# Reading the interface of a minibinder for UPF0102 protein ET996_03845

The target, UPF0102 protein ET996_03845 from Actinomycetes, has this sequence: MCARRWQMTHGVSDRRETGVSGEDIAAVHLARRGWLIVARNWRCRSGEIDIIARDPDGVLVVVEVKTRRGLGFGDPLESLTYAKVRRLKGLAMEWVRSQEDAVGPVRLDAIGVLLDADAAPRLRHVRNLEQP

The starting binder, 82 residues long, is: SFVEVVMAELEKDENPTEEEERDFLERVLNMLIVDYLQRNGANLTAKEVAKMFKEFKKEAEKYGNDELAEMIDEQYDKVMAQ

The site spans a target helix, running through Asp24 to Arg33, and the strand residues just beyond it. From the binder's first helix, Phe2, Val5, Val6 and Glu9 gather around target Val28. From its second, Phe24, Arg27, Met31 and Gln38 extend the interface toward target Arg40.

All structures and outcomes here are computed predictions, not measurements. Each round is compared with the working design, the best one so far, and substitutions always refer to the binder.

## The second helix and the target strand

Problem 1. Binder Glu11 and Asn30 have no steady contacts, and Pro16 grazes target Arg32. What do E11K, P16I and N30Q do?

Solution. Predicted stability is about the same, so the starting design stays. The binder shifts: Ile16 rests against target Arg32, Gln30 brushes target Leu36, and Val5 reaches target Val20. Lys11 makes no lasting contact. Extra contacts evidently need not bring a gain.

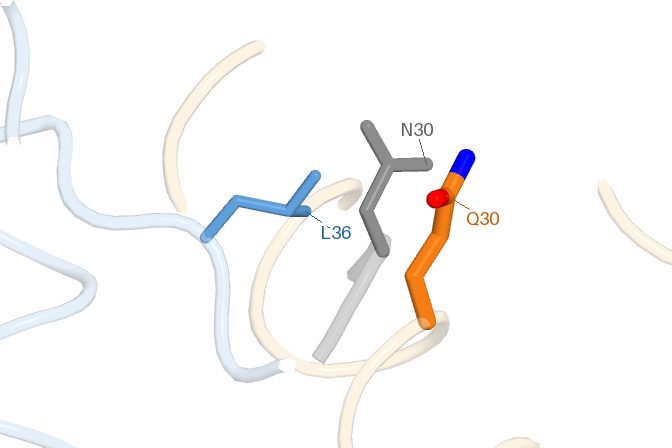
N30Q near target Leu36, with the old side chain gray, the new one orange and the target's residues blue. In every panel, a dashed line is a polar contact in that particular model; a bond that most other predictions lack is treated as absent in the text.

Problem 2. Binder Met31 lies against target Ala27, Ile37 and Arg40, while Asn30 and Ala46 lack steady partners. How do N30Q, M31I and A46K fare?

Solution. The trio is predicted to stabilize the complex and becomes the working design. Ile31 contacts target Ala27, Val28 and Ile37, and Gln30 settles on target Leu36; Lys46 stays clear. Binder Val34 gains target Ile37, Val38 and Ala39, although Gln38 loses its hydrogen bond to the target Arg40 backbone. Compact, branched isoleucine may seat the helix better on this nonpolar surface, but its share is not isolated.

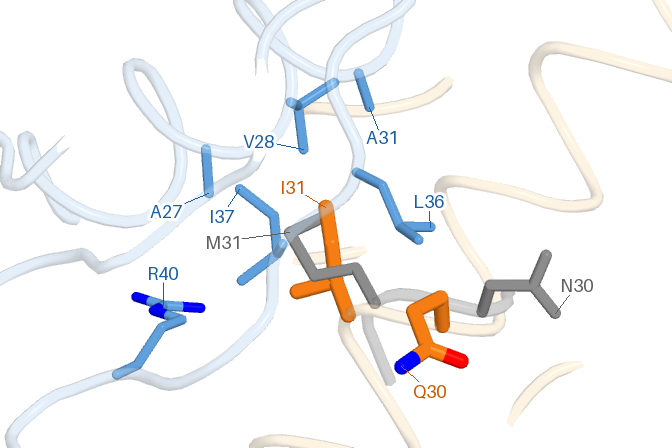
Overlay of M31I and N30Q by target Ala27, Val28, Leu36, Ile37 and Arg40.

Problem 3. Binder Arg27 lies along target Ala31 and Gly34, hydrogen-bonding to the Ala31 backbone. Gln30 rests on target Leu36, and Ser1 skims target Gly19 and Val20. What follows from S1D, R27D and Q30S?

Solution. They are predicted to destabilize the complex greatly, leaving no reliable binding geometry. Aspartate cannot donate arginine's hydrogen bond, and serine has less reach than glutamine; either could matter.

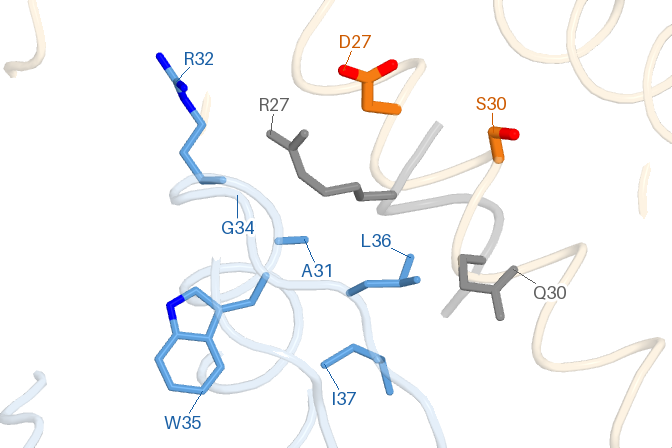
Overlay of R27D and Q30S near target Ala31, Gly34 and Leu36.

## The target helix and its surroundings

Problem 4. Binder Glu4 has no regular partner, Arg27 bonds to the target Ala31 backbone, and Tyr63 touches target Thr9. What is the effect of E4Y, R27Y and Y63M?

Solution. Strong destabilization is predicted, and the binder cannot be placed with confidence. A rigid ring may be a poor stand-in for flexible arginine, though the other substitutions could contribute.

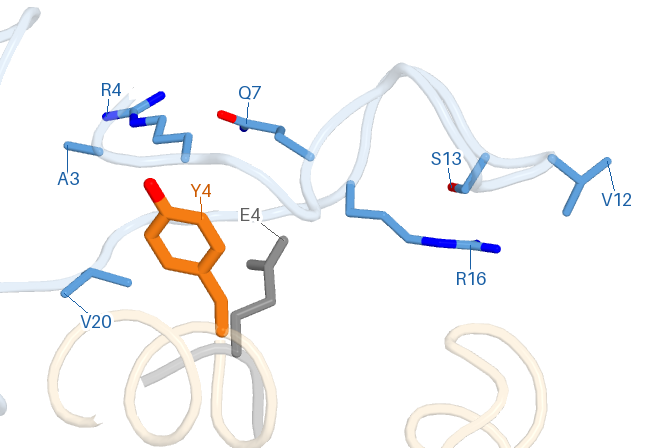
E4Y near target Arg4, Gln7, Arg16 and Val20.

Problem 5. Binder Phe24 covers target Val28, Ala31 and Arg32; Ile31 meets target Ala27, Val28 and Ile37; Glu67 grazes target Arg5. What happens with F24Y, I31V and E67V?

Solution. The set is predicted to destabilize the complex severely, with no dependable pose. Adding a hydroxyl at 24 and removing a carbon at 31 are small changes, but both fall where the fit may be close.

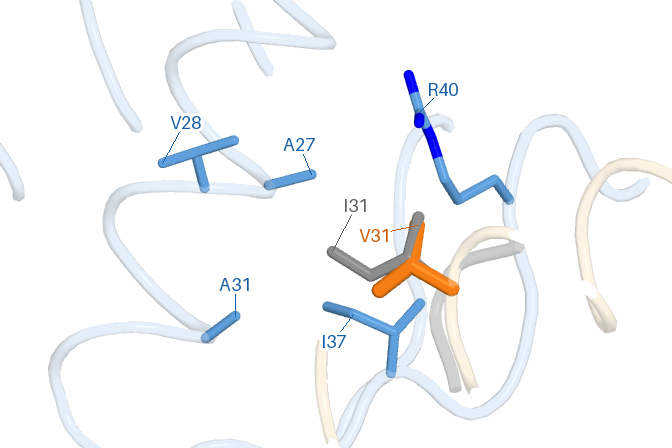
I31V beside target Ala27, Val28 and Ile37.

Problem 6. Binder Glu11 now leans on target Trp6, and Glu67 lightly touches target Arg5. How do E11I and E67D affect the complex?

Solution. They are predicted to destabilize it greatly, and its arrangement becomes uncertain. These peripheral contacts do not explain so large an effect.

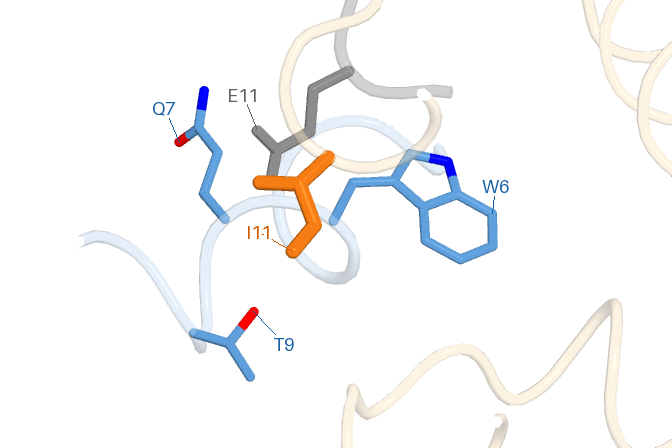
Overlay of E11I near target Trp6, Gln7 and Thr9.

Problem 7. Binder Phe24 spans target Val28, Ala31 and Arg32, and Glu67 sits at the edge of target Arg5. What comes of F24D and E67R?

Solution. A large loss of stability is predicted, with no clear docking position. Aspartate might seem a partner for target Arg32, but it probably cannot replace a ring covering nonpolar atoms. The charge reversal at 67 may also count.

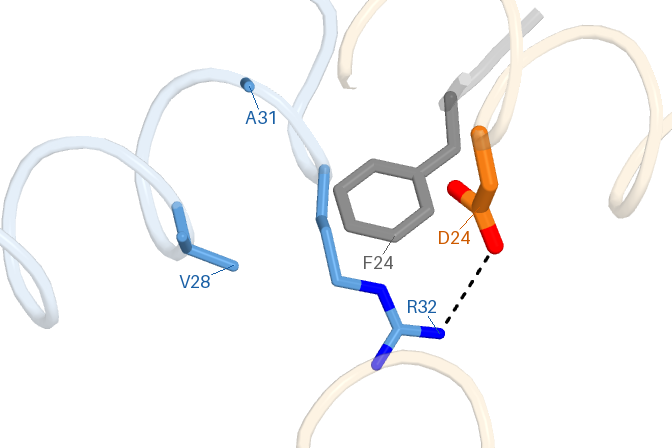
F24D facing target Val28, Ala31 and Arg32.

Problem 8. Binder Arg27 bonds to the target Ala31 backbone, and Leu68 contacts target Trp6. What do R27H and L68R change?

Solution. The pair is predicted to destabilize the complex sharply. In a shifted pose, His27 touches target Ala31, Gly34 and Leu36 without the hydrogen bond, and Arg68 leaves target Trp6. Binder Val34 and Asp35 lose target Arg40, although Gln38 regains its backbone bond there. Histidine may be too short to hold the helix as arginine does.

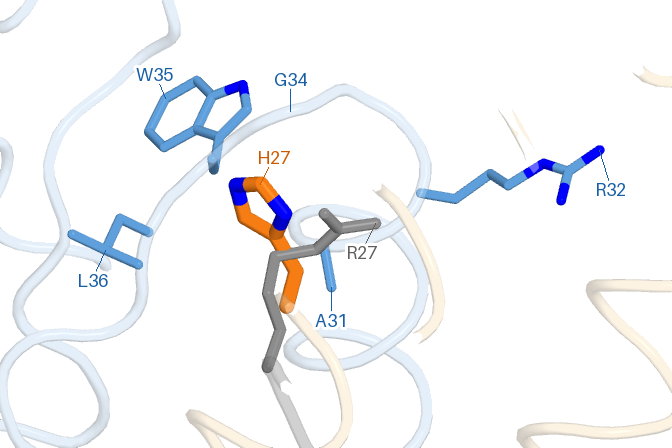
R27H near target Ala31, Gly34 and Leu36.

Problem 9. Binder Glu11 rests on target Trp6, while Glu18 and Arg39 have no steady contacts. Where do E11K, E18P and R39K lead?

Solution. This combination is predicted to stabilize the complex and is carried forward. None of the new side chains steadily touches the target. The pose moves, parting binder Ile31 from target Val28 and Val34 from target Ile37 and Arg40, so contacts do not explain the gain. Pro18 might steady the start of the second helix, where proline often fits well.

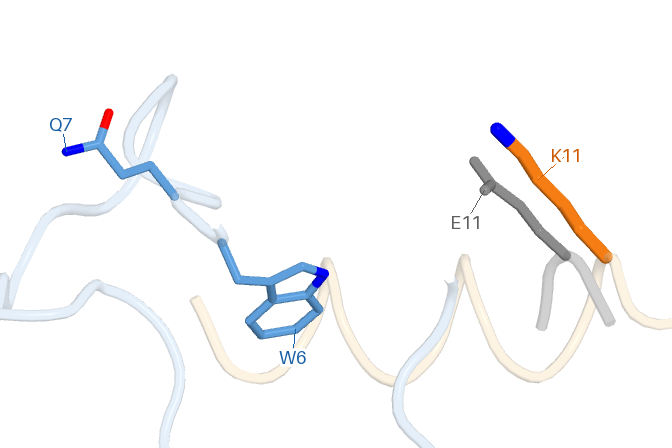
E11K near target Trp6 and Gln7.

Problem 10. Binder Ser1 brushes target Val20, while Phe24 and Arg27 both meet target Ala31. What results from S1N, F24E and R27S?

Solution. Heavy destabilization is predicted, and no trustworthy pose emerges. Losing both the aromatic cover and the long hydrogen-bond donor plausibly undermines the hold on the end of the target helix.

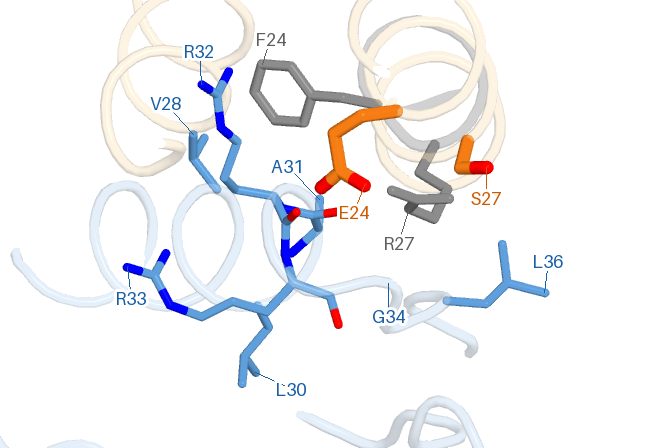
Overlay of R27S and F24E around target Val28, Ala31, Arg32 and Gly34.

Problem 11. Binder Phe2 lies against target Asp24 and Val28, and Met71 has no regular target contact. How do F2L and M71I fare?

Solution. They are predicted to stabilize the complex and join the working design. Leu2 keeps both partners, and Ile71 makes no steady contact. Leucine may fit more easily here, or isoleucine may improve the binder's own packing; the two cannot be separated.

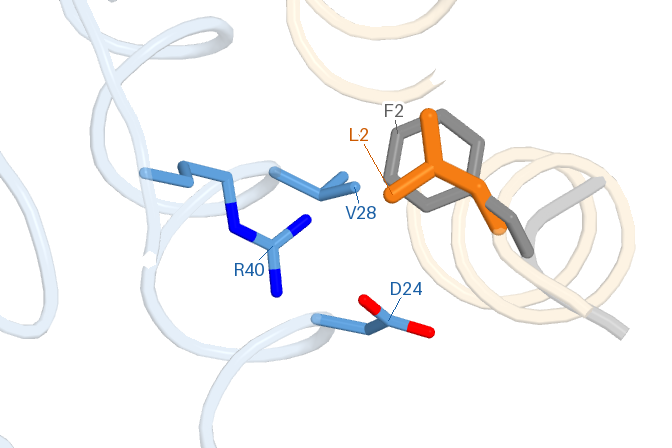
F2L beside target Asp24, Val28 and Arg40.

Problem 12. Binder Glu14 skims target Arg32 and Arg33, and Phe24 covers target Val28, Ala31 and Arg32. What is the effect of E14P and F24Y?

Solution. They are predicted to destabilize the complex, so the working design stands. Tyr24 keeps all three partners and binder Gln38 gains packing against target Asn41, but Pro14 loses touch with the arginines. The cost could come from a hydroxyl in nonpolar surroundings, a lost negative charge or a stiffer loop.

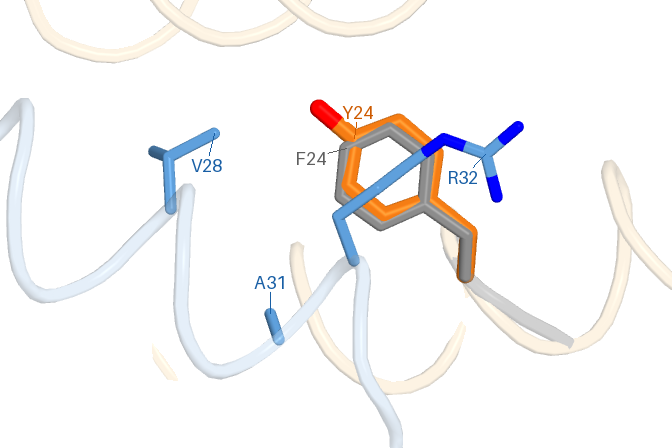
F24Y against target Val28, Ala31 and Arg32.

## The charged borders and the packing between them

Problem 13. Binder Asp35 forms a salt bridge with target Arg40 but lies near the like-charged target Asp24. Phe24 and Arg27 still engage target Ala31. What do F24W, R27Q and D35P do?

Solution. They are predicted to destabilize the complex greatly, leaving its geometry unresolved. Proline removes the salt bridge and can kink a helix, tryptophan may crowd its neighbors, and glutamine shortens the reach at 27.

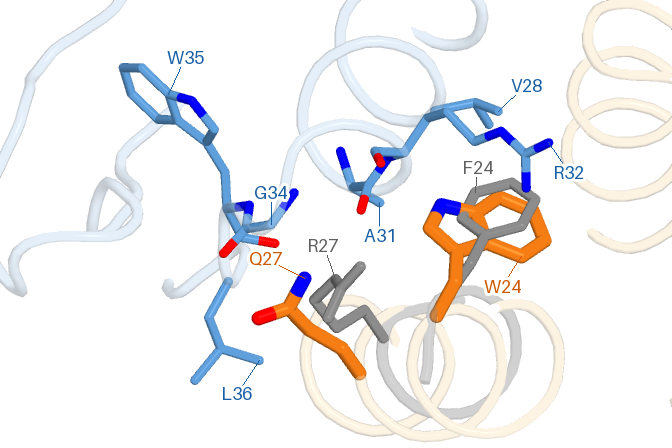
Overlay of R27Q and F24W near target Val28, Ala31, Arg32 and Gly34.

Problem 14. Binder Glu9 lies across target Val28 and Arg32 and forms a salt bridge with target Arg33. Glu14 grazes both arginines, and Ser1 grazes target Asp24. What follows from S1D, E9Q and E14L?

Solution. Predicted stability falls steeply, with no convincing pose. Charge offers a likely reason: two acids disappear beside the arginines, and a new one appears near target Asp24.

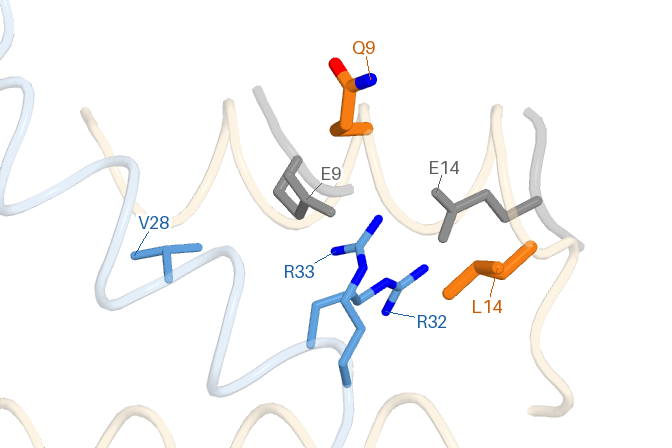
Overlay of E9Q and E14L by target Val28, Arg32 and Arg33.

Problem 15. Binder Val6 contacts target Val28, Arg27 bonds to the target Ala31 backbone, and Asp35 pairs with target Arg40. What happens with V6A, R27Q and D35Y?

Solution. The set is predicted to destabilize the complex substantially. The binder repositions, with Gln27 hydrogen-bonding to the target backbone at Trp35 and Ile37, and Tyr35 to that of Thr18. Ala6 only brushes target Val28, and Leu2 leaves target Asp24 and Val28 for Val20. The new bonds apparently cannot repay the lost packing and salt bridge.

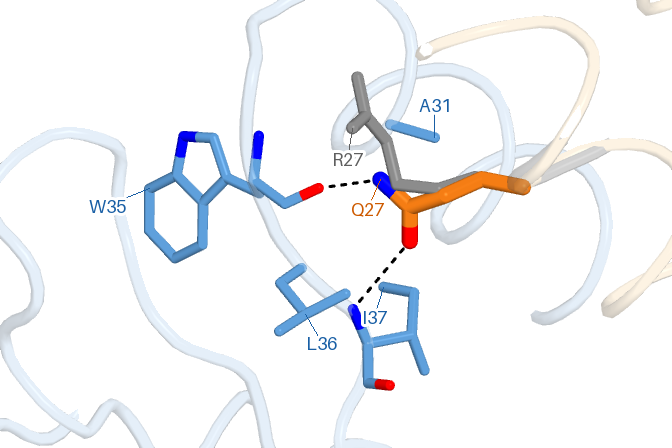
Overlay of R27Q near target Ala31, Trp35, Leu36 and Ile37.

Problem 16. Binder Arg27 and Gln30 hydrogen-bond to the target backbone at Ala31 and Ile37, respectively, and Ile31 contacts target Ala27 and Ile37. How do R27M, Q30M and I31M fare?

Solution. Major destabilization is predicted, and the binder's placement is uncertain. Methionine supplies bulk but cannot donate either hydrogen bond. Those losses seem likelier causes than Met31, which the starting design accommodates.

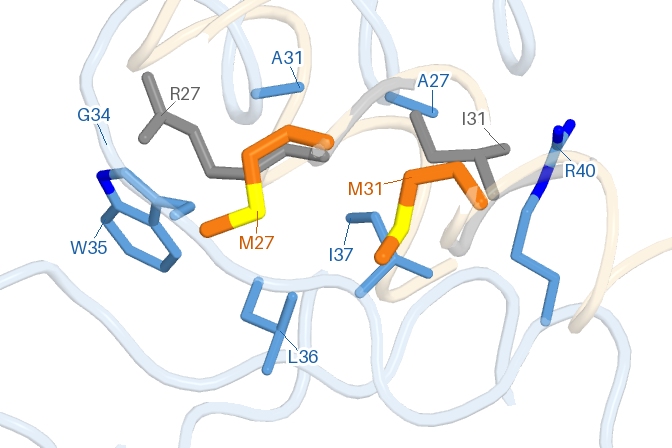
Overlay of R27M and I31M among target Ala27, Ala31, Gly34 and Ile37.

Problem 17. Binder Glu9 pairs with target Arg33, and Ile31 sits against target Ala27 and Ile37. What comes of E9R and I31L?

Solution. The two are predicted to destabilize the complex severely, and no reliable pose remains. Arg9 would face target Arg32 and Arg33, making repulsion likely. Leucine's different branching may add to the cost.

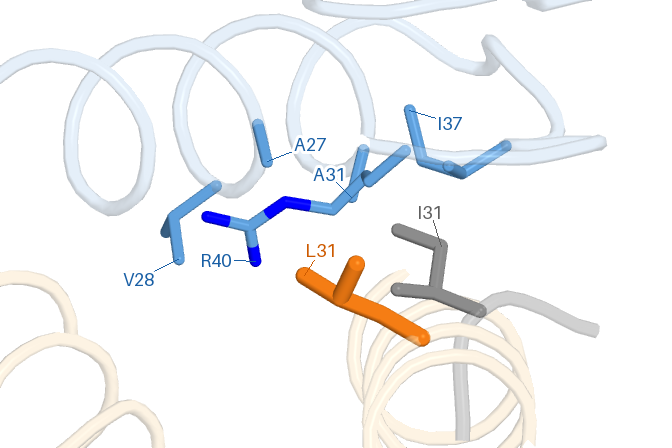
I31L near target Ala27, Val28 and Ile37.

Problem 18. Binder Val5 nestles among target Val20, Asp24, Ile25 and Val28. Arg27 and Gln38 bond to the target backbone at Ala31 and Asn41, respectively. What do V5W, R27Y and Q38D do?

Solution. They are predicted to destabilize the complex greatly, without a well-defined pose. Tryptophan is probably too large for valine's space, and both backbone bonds are put at risk.

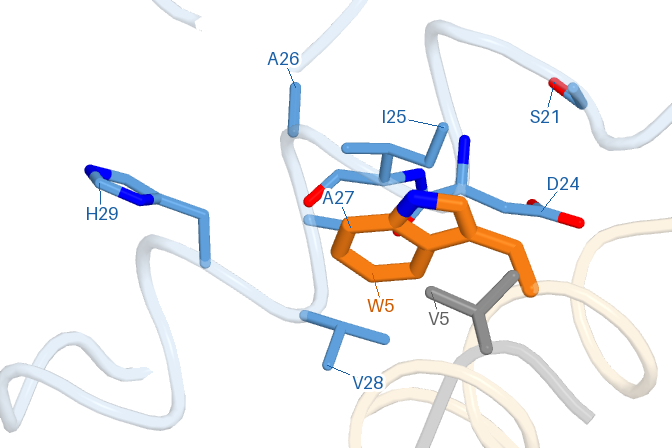
Overlay of V5W by target Asp24, Ile25 and Val28.

## What the target asks of a binder

The best design comes from round 11 and carries F2L, E11K, E18P, N30Q, M31I, R39K, A46K and M71I. Its complex has a confidently modelled interface and is predicted to be far more stable than the starting one.

Its sequence is: SLVEVVMAELKKDENPTPEEERDFLERVLQILIVDYLQKNGANLTKKEVAKMFKEFKKEAEKYGNDELAEIIDEQYDKVMAQ

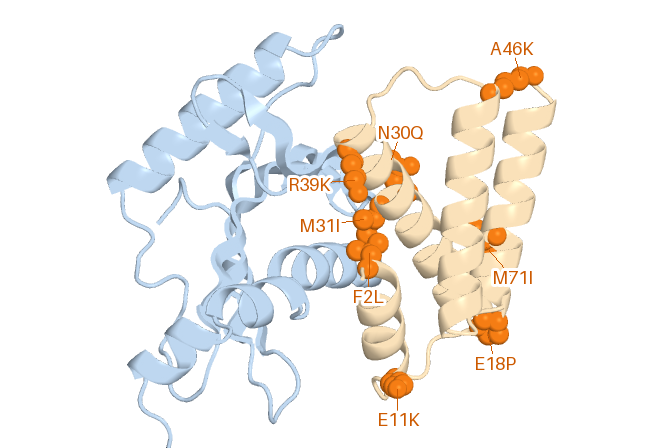
The final complex, with the target pale blue, the binder pale orange and side chains that differ from the start as orange spheres.

Because substitutions always come in groups, preferences at single positions are inferences. The predictions favor nonpolar cover along the target helix: binder Leu2, Val5 and Val6 around target Val28, and Phe24 over target Val28, Ala31 and Arg32. Toward the strand, they favor binder Ile31 against target Ala27 and Ile37, with Val34 on target Val38 and Ala39.

Around this packing, the predictions favor long polar side chains that reach the target backbone: binder Arg27 to Ala31, Gln30 to Ile37 and Gln38 to Asn41. They also favor acids facing target arginines, with binder Glu9 at Arg33 and Asp35 at Arg40.

The main changes to avoid are replacing binder Arg27 or Phe24 and removing the negative charge at 9 or 35, since every variant doing so is predicted to be less stable. A bulky ring at 5, or alanine at 6, also calls for caution.